Client: An arginine flanked by leucines stands out on a helix of my target, a STAS domain-containing protein from Actinomycetes. I have a nanobody aimed at that site.

The target sequence is: MNTITTLNGTTATITVRGDIDFDTLPPLRAATDVLPAHVTGLLWDLNHTLFMDIAGLHLLFAPTPPDRPDRRVTVTGLRPQPLRLLRLAAETNPAAFPLDRLLCGSR

The starting nanobody is: EVQLVESGGGLVQPGGSLTLSCAASGFTFSLDDMAWYRQAPGKKRELVAYIIDGGRASYMKSVKGRFTISRDNAKNSVYLQMNSLRAEDTAVYYCAAWDTETGRKYWGQGTLVTVSS

In silico complex, binder last:
Amino acid sequence: MNTITTLNGTTATITVRGDIDFDTLPPLRAATDVLPAHVTGLLWDLNHTLFMDIAGLHLLFAPTPPDRPDRRVTVTGLRPQPLRLLRLAAETNPAAFPLDRLLCGSR
Amino acid sequence: EVQLVESGGGLVQPGGSLTLSCAASGFTFSLDDMAWYRQAPGKKRELVAYIIDGGRASYMKSVKGRFTISRDNAKNSVYLQMNSLRAEDTAVYYCAAWDTETGRKYWGQGTLVTVSS
Repeated sequence: MNTITTLNGTTATITVRGDIDFDTLPPLRAATDVLPAHVTGLLWDLNHTLFMDIAGLHLLFAPTPPDRPDRRVTVTGLRPQPLRLLRLAAETNPAAFPLDRLLCGSR
Repeated sequence: EVQLVESGGGLVQPGGSLTLSCAASGFTFSLDDMAWYRQAPGKKRELVAYIIDGGRASYMKSVKGRFTISRDNAKNSVYLQMNSLRAEDTAVYYCAAWDTETGRKYWGQGTLVTVSS
């Protein structure tokens, strides 16, 4: 698993190449932690992510720490299995997993 | 019509083990994803374990290393082996399955697991 981060104005795009699972979450979180403070939008590009486990839900829907401004988190390039998992989680708990907000701006 | 039937729930002491089973009835084609959810009293239903058609599994953090999900596609069945049970694992456990060809989602009626001394 590797990542490529690109910046465009106040939006960062993190492209993930590989699976999102318990073992790959720490480097993915680290990639968000190093983003500059002026970044207010985060777009996950998952076009090369064929598998996402339940731990990936915590990455995409993690609450913003109370001492930081919110970043708007969106996703693009959802492959069939990650999309199915997101739908399964959102169906039973849409308040914790607001999928419509995550997909807003998908291209 | 497909129905999911759970079995194997019961009363167990902390540190004990249970195996939950879930079988589809009504027809015999392969489902894409199968999962176990649980709902404790006063809580929202939460996804516990998830297994795709190819057999790759994932788990919520609190059960990883203690629970094992598995599937038998020939029997349209999914299982949850629960080891090292804790009081906080007490819940009604629900089997769920997803058929991406038809868009149909199937839920079982639930089986109660109680972990108490």

Consultant: Every structure and outcome here is computed, with each effect resting on how a predicted interface is rated and none on measurement. Numbering is sequential along each chain, without an antibody scheme. Replacements are always in the binder, and the parent sequence is the best design so far.

Client: Binder Tyr50 lies against target Ile54, Leu85 and Leu88 and hydrogen-bonds to Gln81. Binder Arg56 forms salt bridges with target Asp19 and Asp21 and rests on Phe51. How would binding shift with p.Tyr50Ile/p.Arg56His, both in CDR2?

Consultant: It would likely weaken sharply, and no reliable bound arrangement emerges. The mutant gives up both a phenol ring and a dependable positive charge, so neither replacement takes the blame alone.

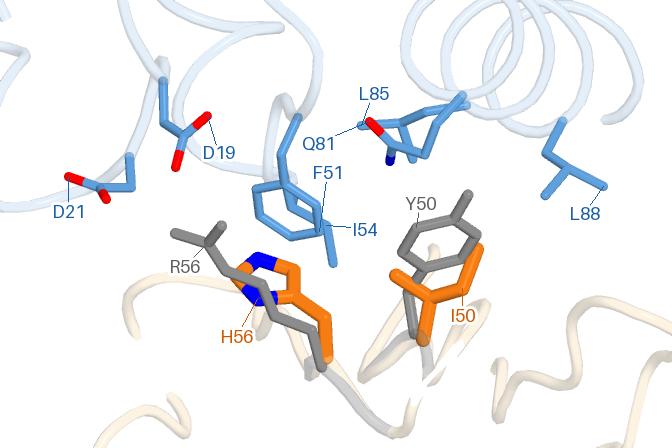
Replacements p.Tyr50Ile/p.Arg56His overlaid on the parent pose, old side chains gray and new orange, with target residues including Asp19, Asp21 and Gln81 in blue. In every panel, a dashed line is a polar contact in that particular model; the text goes by what most predictions agree on, which may be fewer bonds.

Client: Does p.Tyr50Leu alone, at that hydrophobic patch, enhance affinity?

Consultant: No, predicted affinity is diminished, and the binder's placement is uncertain. Leucine is hydrophobic but lacks tyrosine's reach and hydroxyl, which probably matter here.

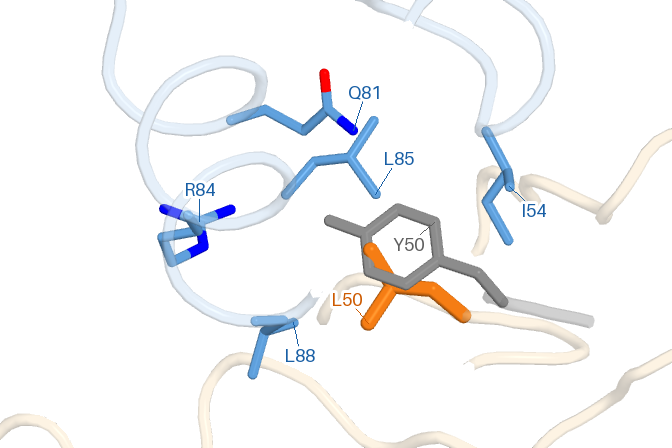
Replacement p.Tyr50Leu with target Ile54, Gln81, Leu85 and Leu88.

Client: Binder Asp33 in CDR1 forms a salt bridge with that helical arginine, target Arg84, while binder Ile52 grazes target Gln81 and Arg84. Can I order p.Asp33Asn/p.Ile52Trp without losing binding?

Consultant: No, expect a steep drop, with no trustworthy model of the complex. Neutralizing the aspartate, crowding the interface with tryptophan, or both could be responsible.

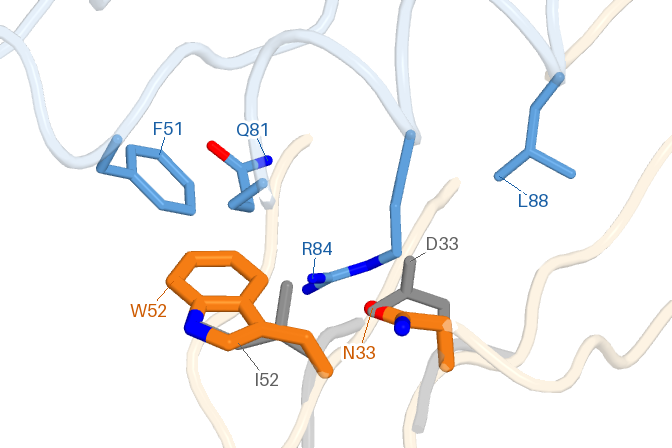
Replacements p.Asp33Asn/p.Ile52Trp overlaid on the parent pose near target Phe51, Gln81 and Arg84.

Client: True or false: p.Arg56Phe, at the position facing the two target aspartates, costs binding.

Consultant: True, the predicted loss is large, and the contacts cannot be resolved. A ring might suit target Phe51, but it cannot pair with the acids, suggesting that charge matters.

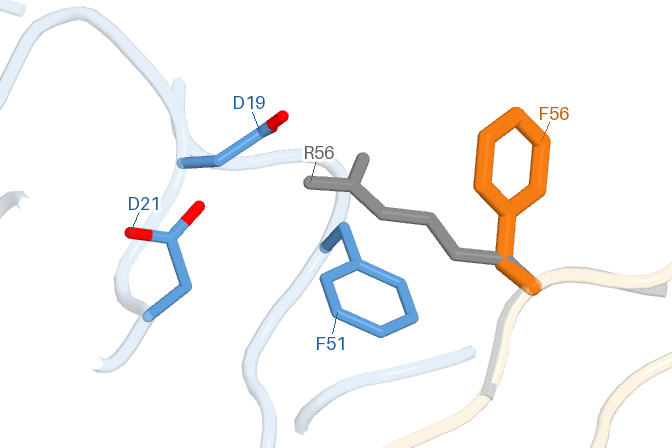
Replacement p.Arg56Phe overlaid on the parent pose near target Asp19, Asp21 and Phe51.

Client: Suppose the parent sequence acquires p.Ile52Leu/p.Arg56Tyr, changing the same arginine and the lightly engaged isoleucine. Which way does binding move?

Consultant: Far downward in the prediction, again without a dependable pose. Tyrosine is also uncharged, which fits the same explanation, though the leucine may contribute.

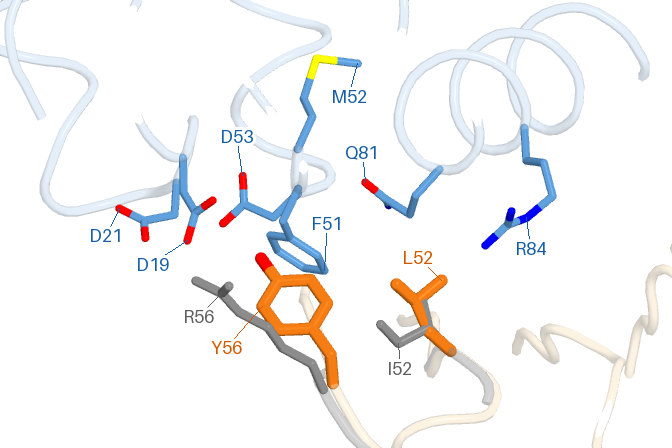
Replacements p.Ile52Leu/p.Arg56Tyr overlaid on the parent pose near target Asp19, Asp21, Phe51 and Gln81.

Client: Binder Tyr59 just brushes target Ile54, and binder Trp98 in CDR3 skims target Arg84 and Leu88. True or false: p.Tyr59Val/p.Trp98Met favors binding.

Consultant: True, as modelled, and this mutant becomes the parent sequence. Val59 stays peripheral, while Met98 settles against target Arg84 and Leu88. A flexible chain may fit the helix better than a rigid indole, although this pair doesn't separate the two effects.

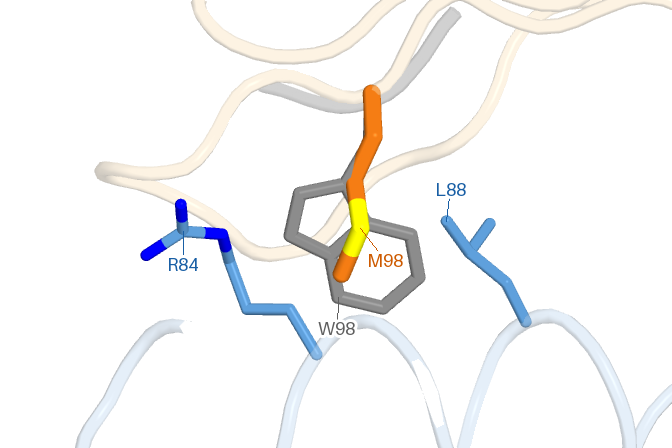
Replacement p.Trp98Met with target Arg84 and Leu88.

Client: Binder Thr100, like Met98, touches target Arg84. How would binding shift with p.Met98Trp/p.Thr100Tyr?

Consultant: It is predicted to weaken greatly, leaving no convincing bound position. Two bulky rings may be too much beside that arginine.

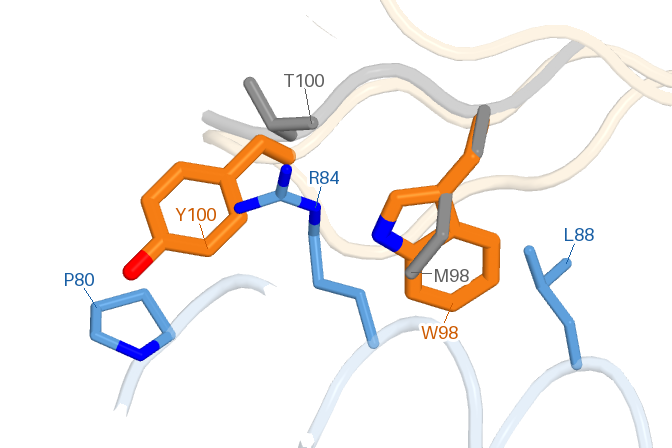
Replacements p.Met98Trp/p.Thr100Tyr overlaid on the parent pose near target Pro80, Arg84 and Leu88.

Client: Does p.Tyr50Met, replacing the ring against the target's leucines, enhance affinity?

Consultant: No, computed affinity is much diminished, and the pose is unreliable. Flexibility apparently cannot substitute for the ring and its hydrogen-bonding hydroxyl.

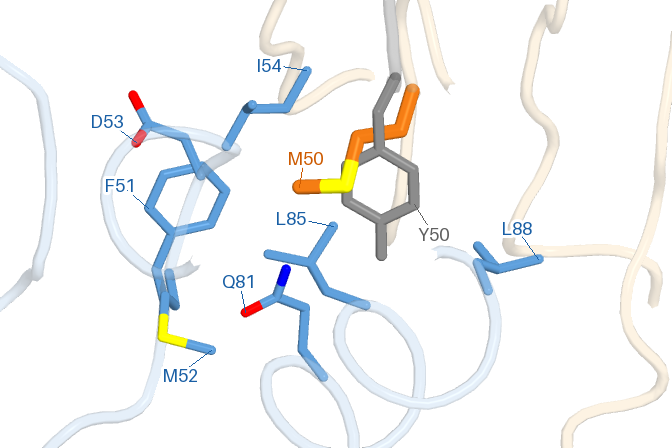
Replacement p.Tyr50Met with target Ile54, Gln81, Leu85 and Leu88.

Client: Binder Ile52 now leans on target Phe51. Can I safely order p.Ile52Thr?

Consultant: Yes, predicted binding improves, making this the parent sequence. Thr52 contacts target Phe51 and Gln81, and binder Trp107 gains packing and a hydrogen bond with target Glu91. A smaller, polar side chain plausibly sits more comfortably beside the glutamine.

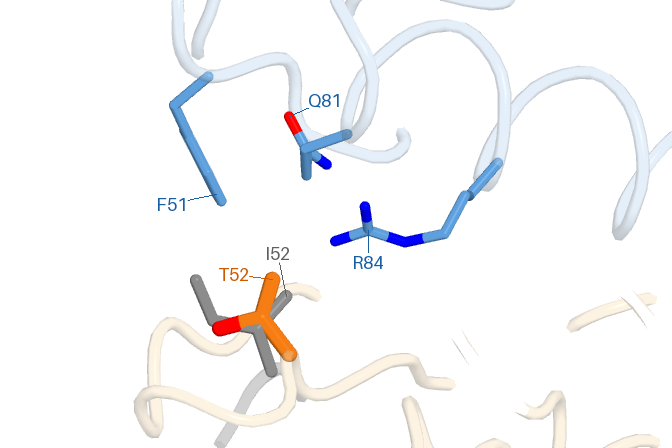
Replacement p.Ile52Thr with target Phe51, Gln81 and Arg84.

Client: Binder Arg56 currently pairs with target Asp19 and rests on Phe51. True or false: p.Arg56Lys costs binding.

Consultant: True, modelled binding falls. Lysine keeps both contacts, but binder Thr52 loses target Gln81 and binder Trp107 loses target Glu91. Arginine's shape seems to matter alongside its charge.

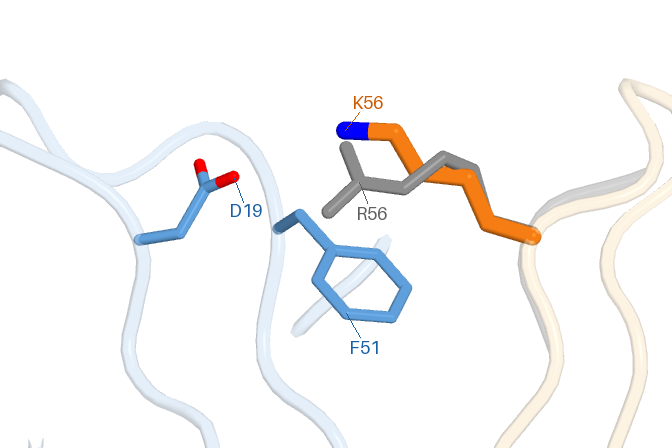
Replacement p.Arg56Lys with target Asp19 and Phe51.

Client: Binder Asp32 has no lasting target contact, while Met98 lies against target Arg84 and Leu88. Where would p.Asp32Tyr/p.Met98Trp move binding?

Consultant: Downward, by prediction. Tyr32 finds no partner, and Trp98 keeps only target Leu88. Binder Lys105 and Trp107 each lose a hydrogen bond, perhaps because the indole displaces CDR3.

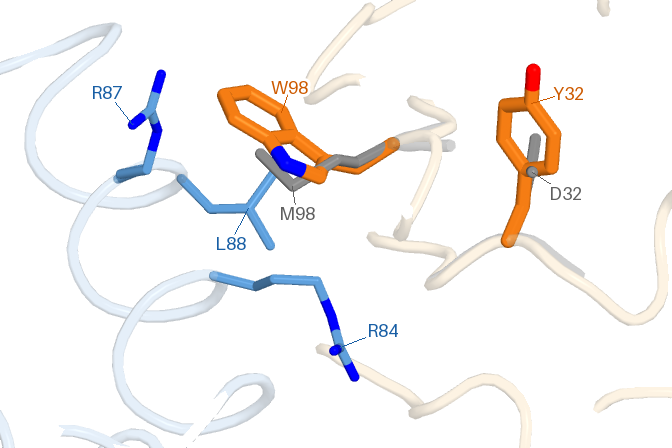
Replacements p.Asp32Tyr/p.Met98Trp with target Arg84, Arg87 and Leu88.

Client: Binder Asp99 also lacks a steady contact. True or false: p.Met98Trp/p.Asp99Pro favors binding.

Consultant: False; it is expected to disfavor binding. Pro99 stays unengaged, and binder positions 98 and 100 both lose target Arg84. Binder Tyr37 and Lys105 gain hydrogen bonds to target Thr92, but two others are lost, so the trade appears unfavorable.

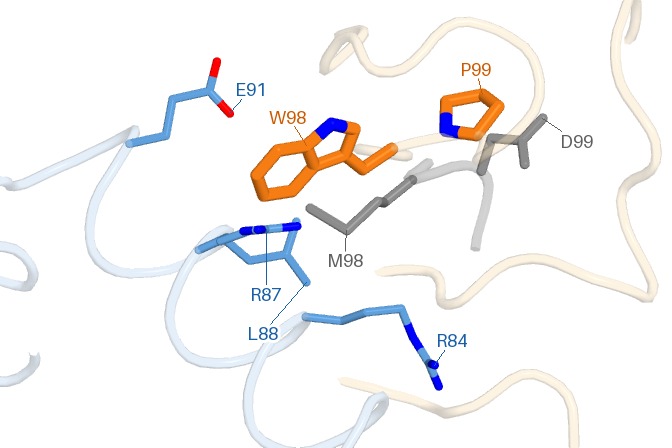
Replacements p.Met98Trp/p.Asp99Pro with target Arg84, Arg87, Leu88 and Glu91.

Client: How would binding shift with p.Ala57Pro/p.Asp99Pro, where neither old residue consistently touches the target?

Consultant: It is predicted to strengthen, and this mutant becomes the parent sequence. Neither proline engages the target, but binder Tyr37 and Lys105 hydrogen-bond to target Thr92, and Lys105 also to the backbone of target Leu88. Binder Arg45 releases target Thr92, and Met98 leaves target Arg84. The prolines may stiffen their loops in a useful shape, though their separate shares are unknown.

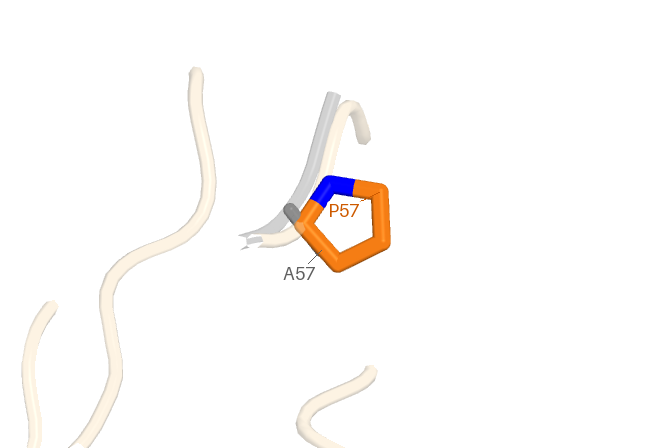
Replacement p.Ala57Pro, with no target residue near enough to draw.

Client: Binder Gly54 has no stable contact, and Val59 only grazes target Ile54. Does p.Gly54Ser/p.Val59Tyr enhance affinity?

Consultant: No, predicted affinity is diminished. The contacts are essentially unchanged and don't explain why.

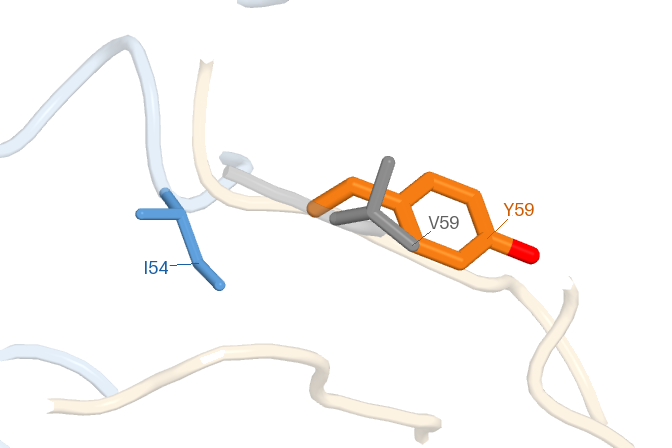
Replacement p.Val59Tyr with target Ile54.

Client: Binder Tyr50 hydrogen-bonds to target Gln81, and binder Asp53 forms a salt bridge with target Arg84. Can I order p.Tyr50Phe/p.Asp53Phe without worry?

Consultant: No, expect binding to drop sharply. Phe50 keeps the hydrophobic contacts and Phe53 lies against target Arg84, but the hydrogen bond and salt bridge are gone. Either loss could be responsible; packing alone seems insufficient.

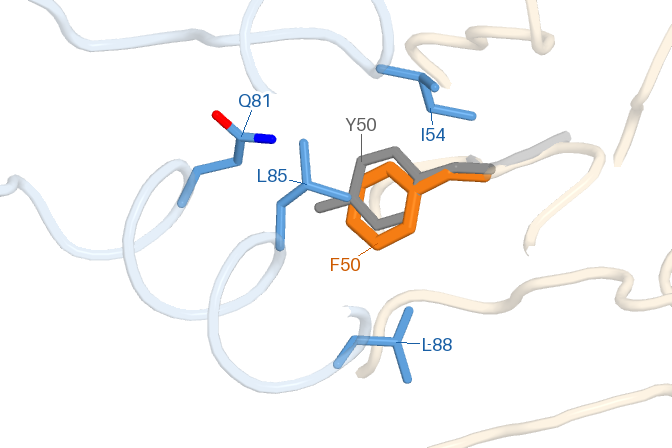
Replacement p.Tyr50Phe with target Ile54, Gln81, Leu85 and Leu88.

Client: Binder Thr52 touches target Phe51 and Gln81, with Val59 still at the margin. True or false: p.Thr52Leu/p.Val59Tyr costs binding.

Consultant: True, the computed loss is severe, and no credible pose remains. Leucine may crowd a spot that suits threonine, though Tyr59 could share the blame.

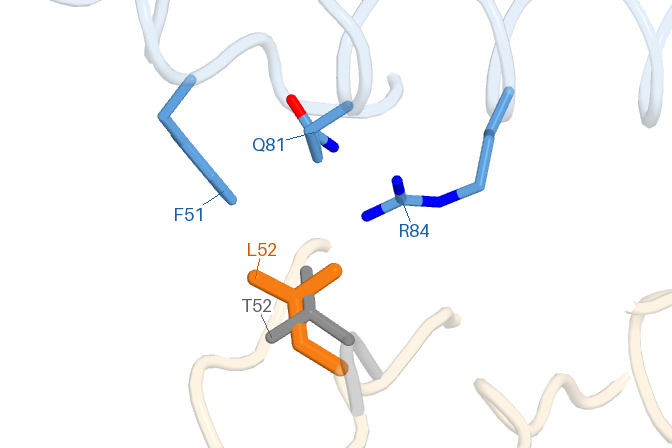
Replacement p.Thr52Leu with target Phe51, Gln81 and Arg84.

Client: Binder Met98 now rests on target Arg87 and Leu88. If the parent sequence acquires only p.Met98Trp, which way does binding move?

Consultant: Downward, the prediction says. Tryptophan touches the same residues, so the contacts give no clear reason, but this isolated comparison supports methionine, perhaps for its adaptable shape.

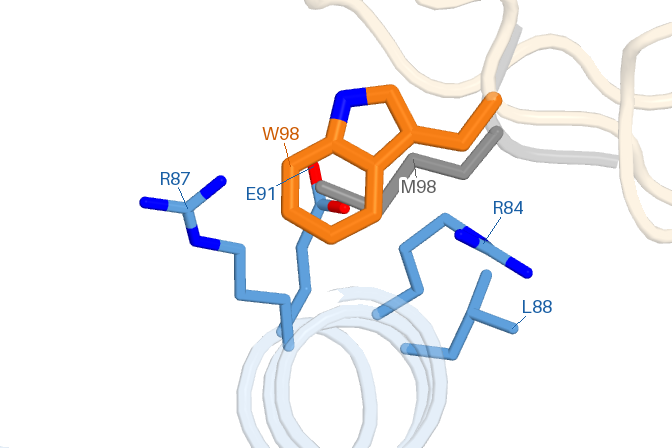
Replacement p.Met98Trp with target Arg84, Arg87, Leu88 and Glu91.

Client: Which design comes out best?

Consultant: The one carrying p.Ile52Thr/p.Ala57Pro/p.Tyr59Val/p.Trp98Met/p.Asp99Pro. Its predicted binding is far better than the start's, and its interface is modelled with confidence.

Its sequence is: EVQLVESGGGLVQPGGSLTLSCAASGFTFSLDDMAWYRQAPGKKRELVAYITDGGRPSVMKSVKGRFTISRDNAKNSVYLQMNSLRAEDTAVYYCAAMPTETGRKYWGQGTLVTVSS

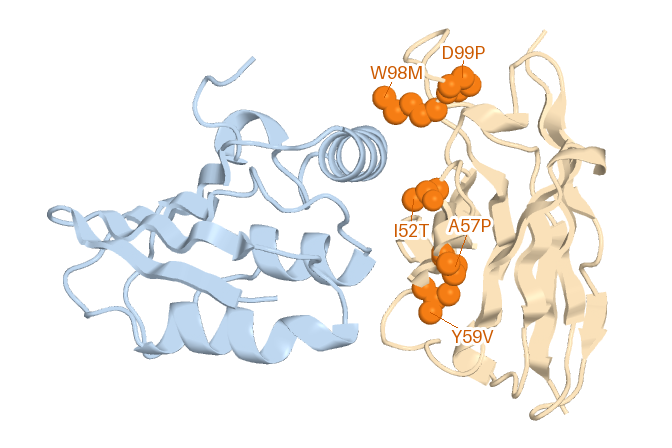
The whole final complex, target pale blue and binder pale orange, with side chains that differ from the start as orange spheres.

Client: So what does this target want from a binder?

Consultant: In CDR2, the predictions favor tyrosine at 50, covering target Ile54, Leu85 and Leu88 while bonding to Gln81. They also favor small, polar threonine at 52, and arginine at 56 against target Asp19 and Phe51. Binder Asp33 and Asp53 supply negative charge to target Arg84, though neither is changed on its own.

In CDR3, they favor flexible methionine at 98 against target Arg87 and Leu88. Binder Lys105 pairs with target Glu91 and joins framework Tyr37 and Trp107 around target Thr92. Prolines at 57 and 99 are favored together, and valine at 59 has support only from combined replacements.

The predictions argue against aliphatic residues at binder position 50, uncharged residues or even lysine at 56, and tryptophan at 98. More tentatively, they disfavor bulk at 52 and removing the acids that face target Arg84.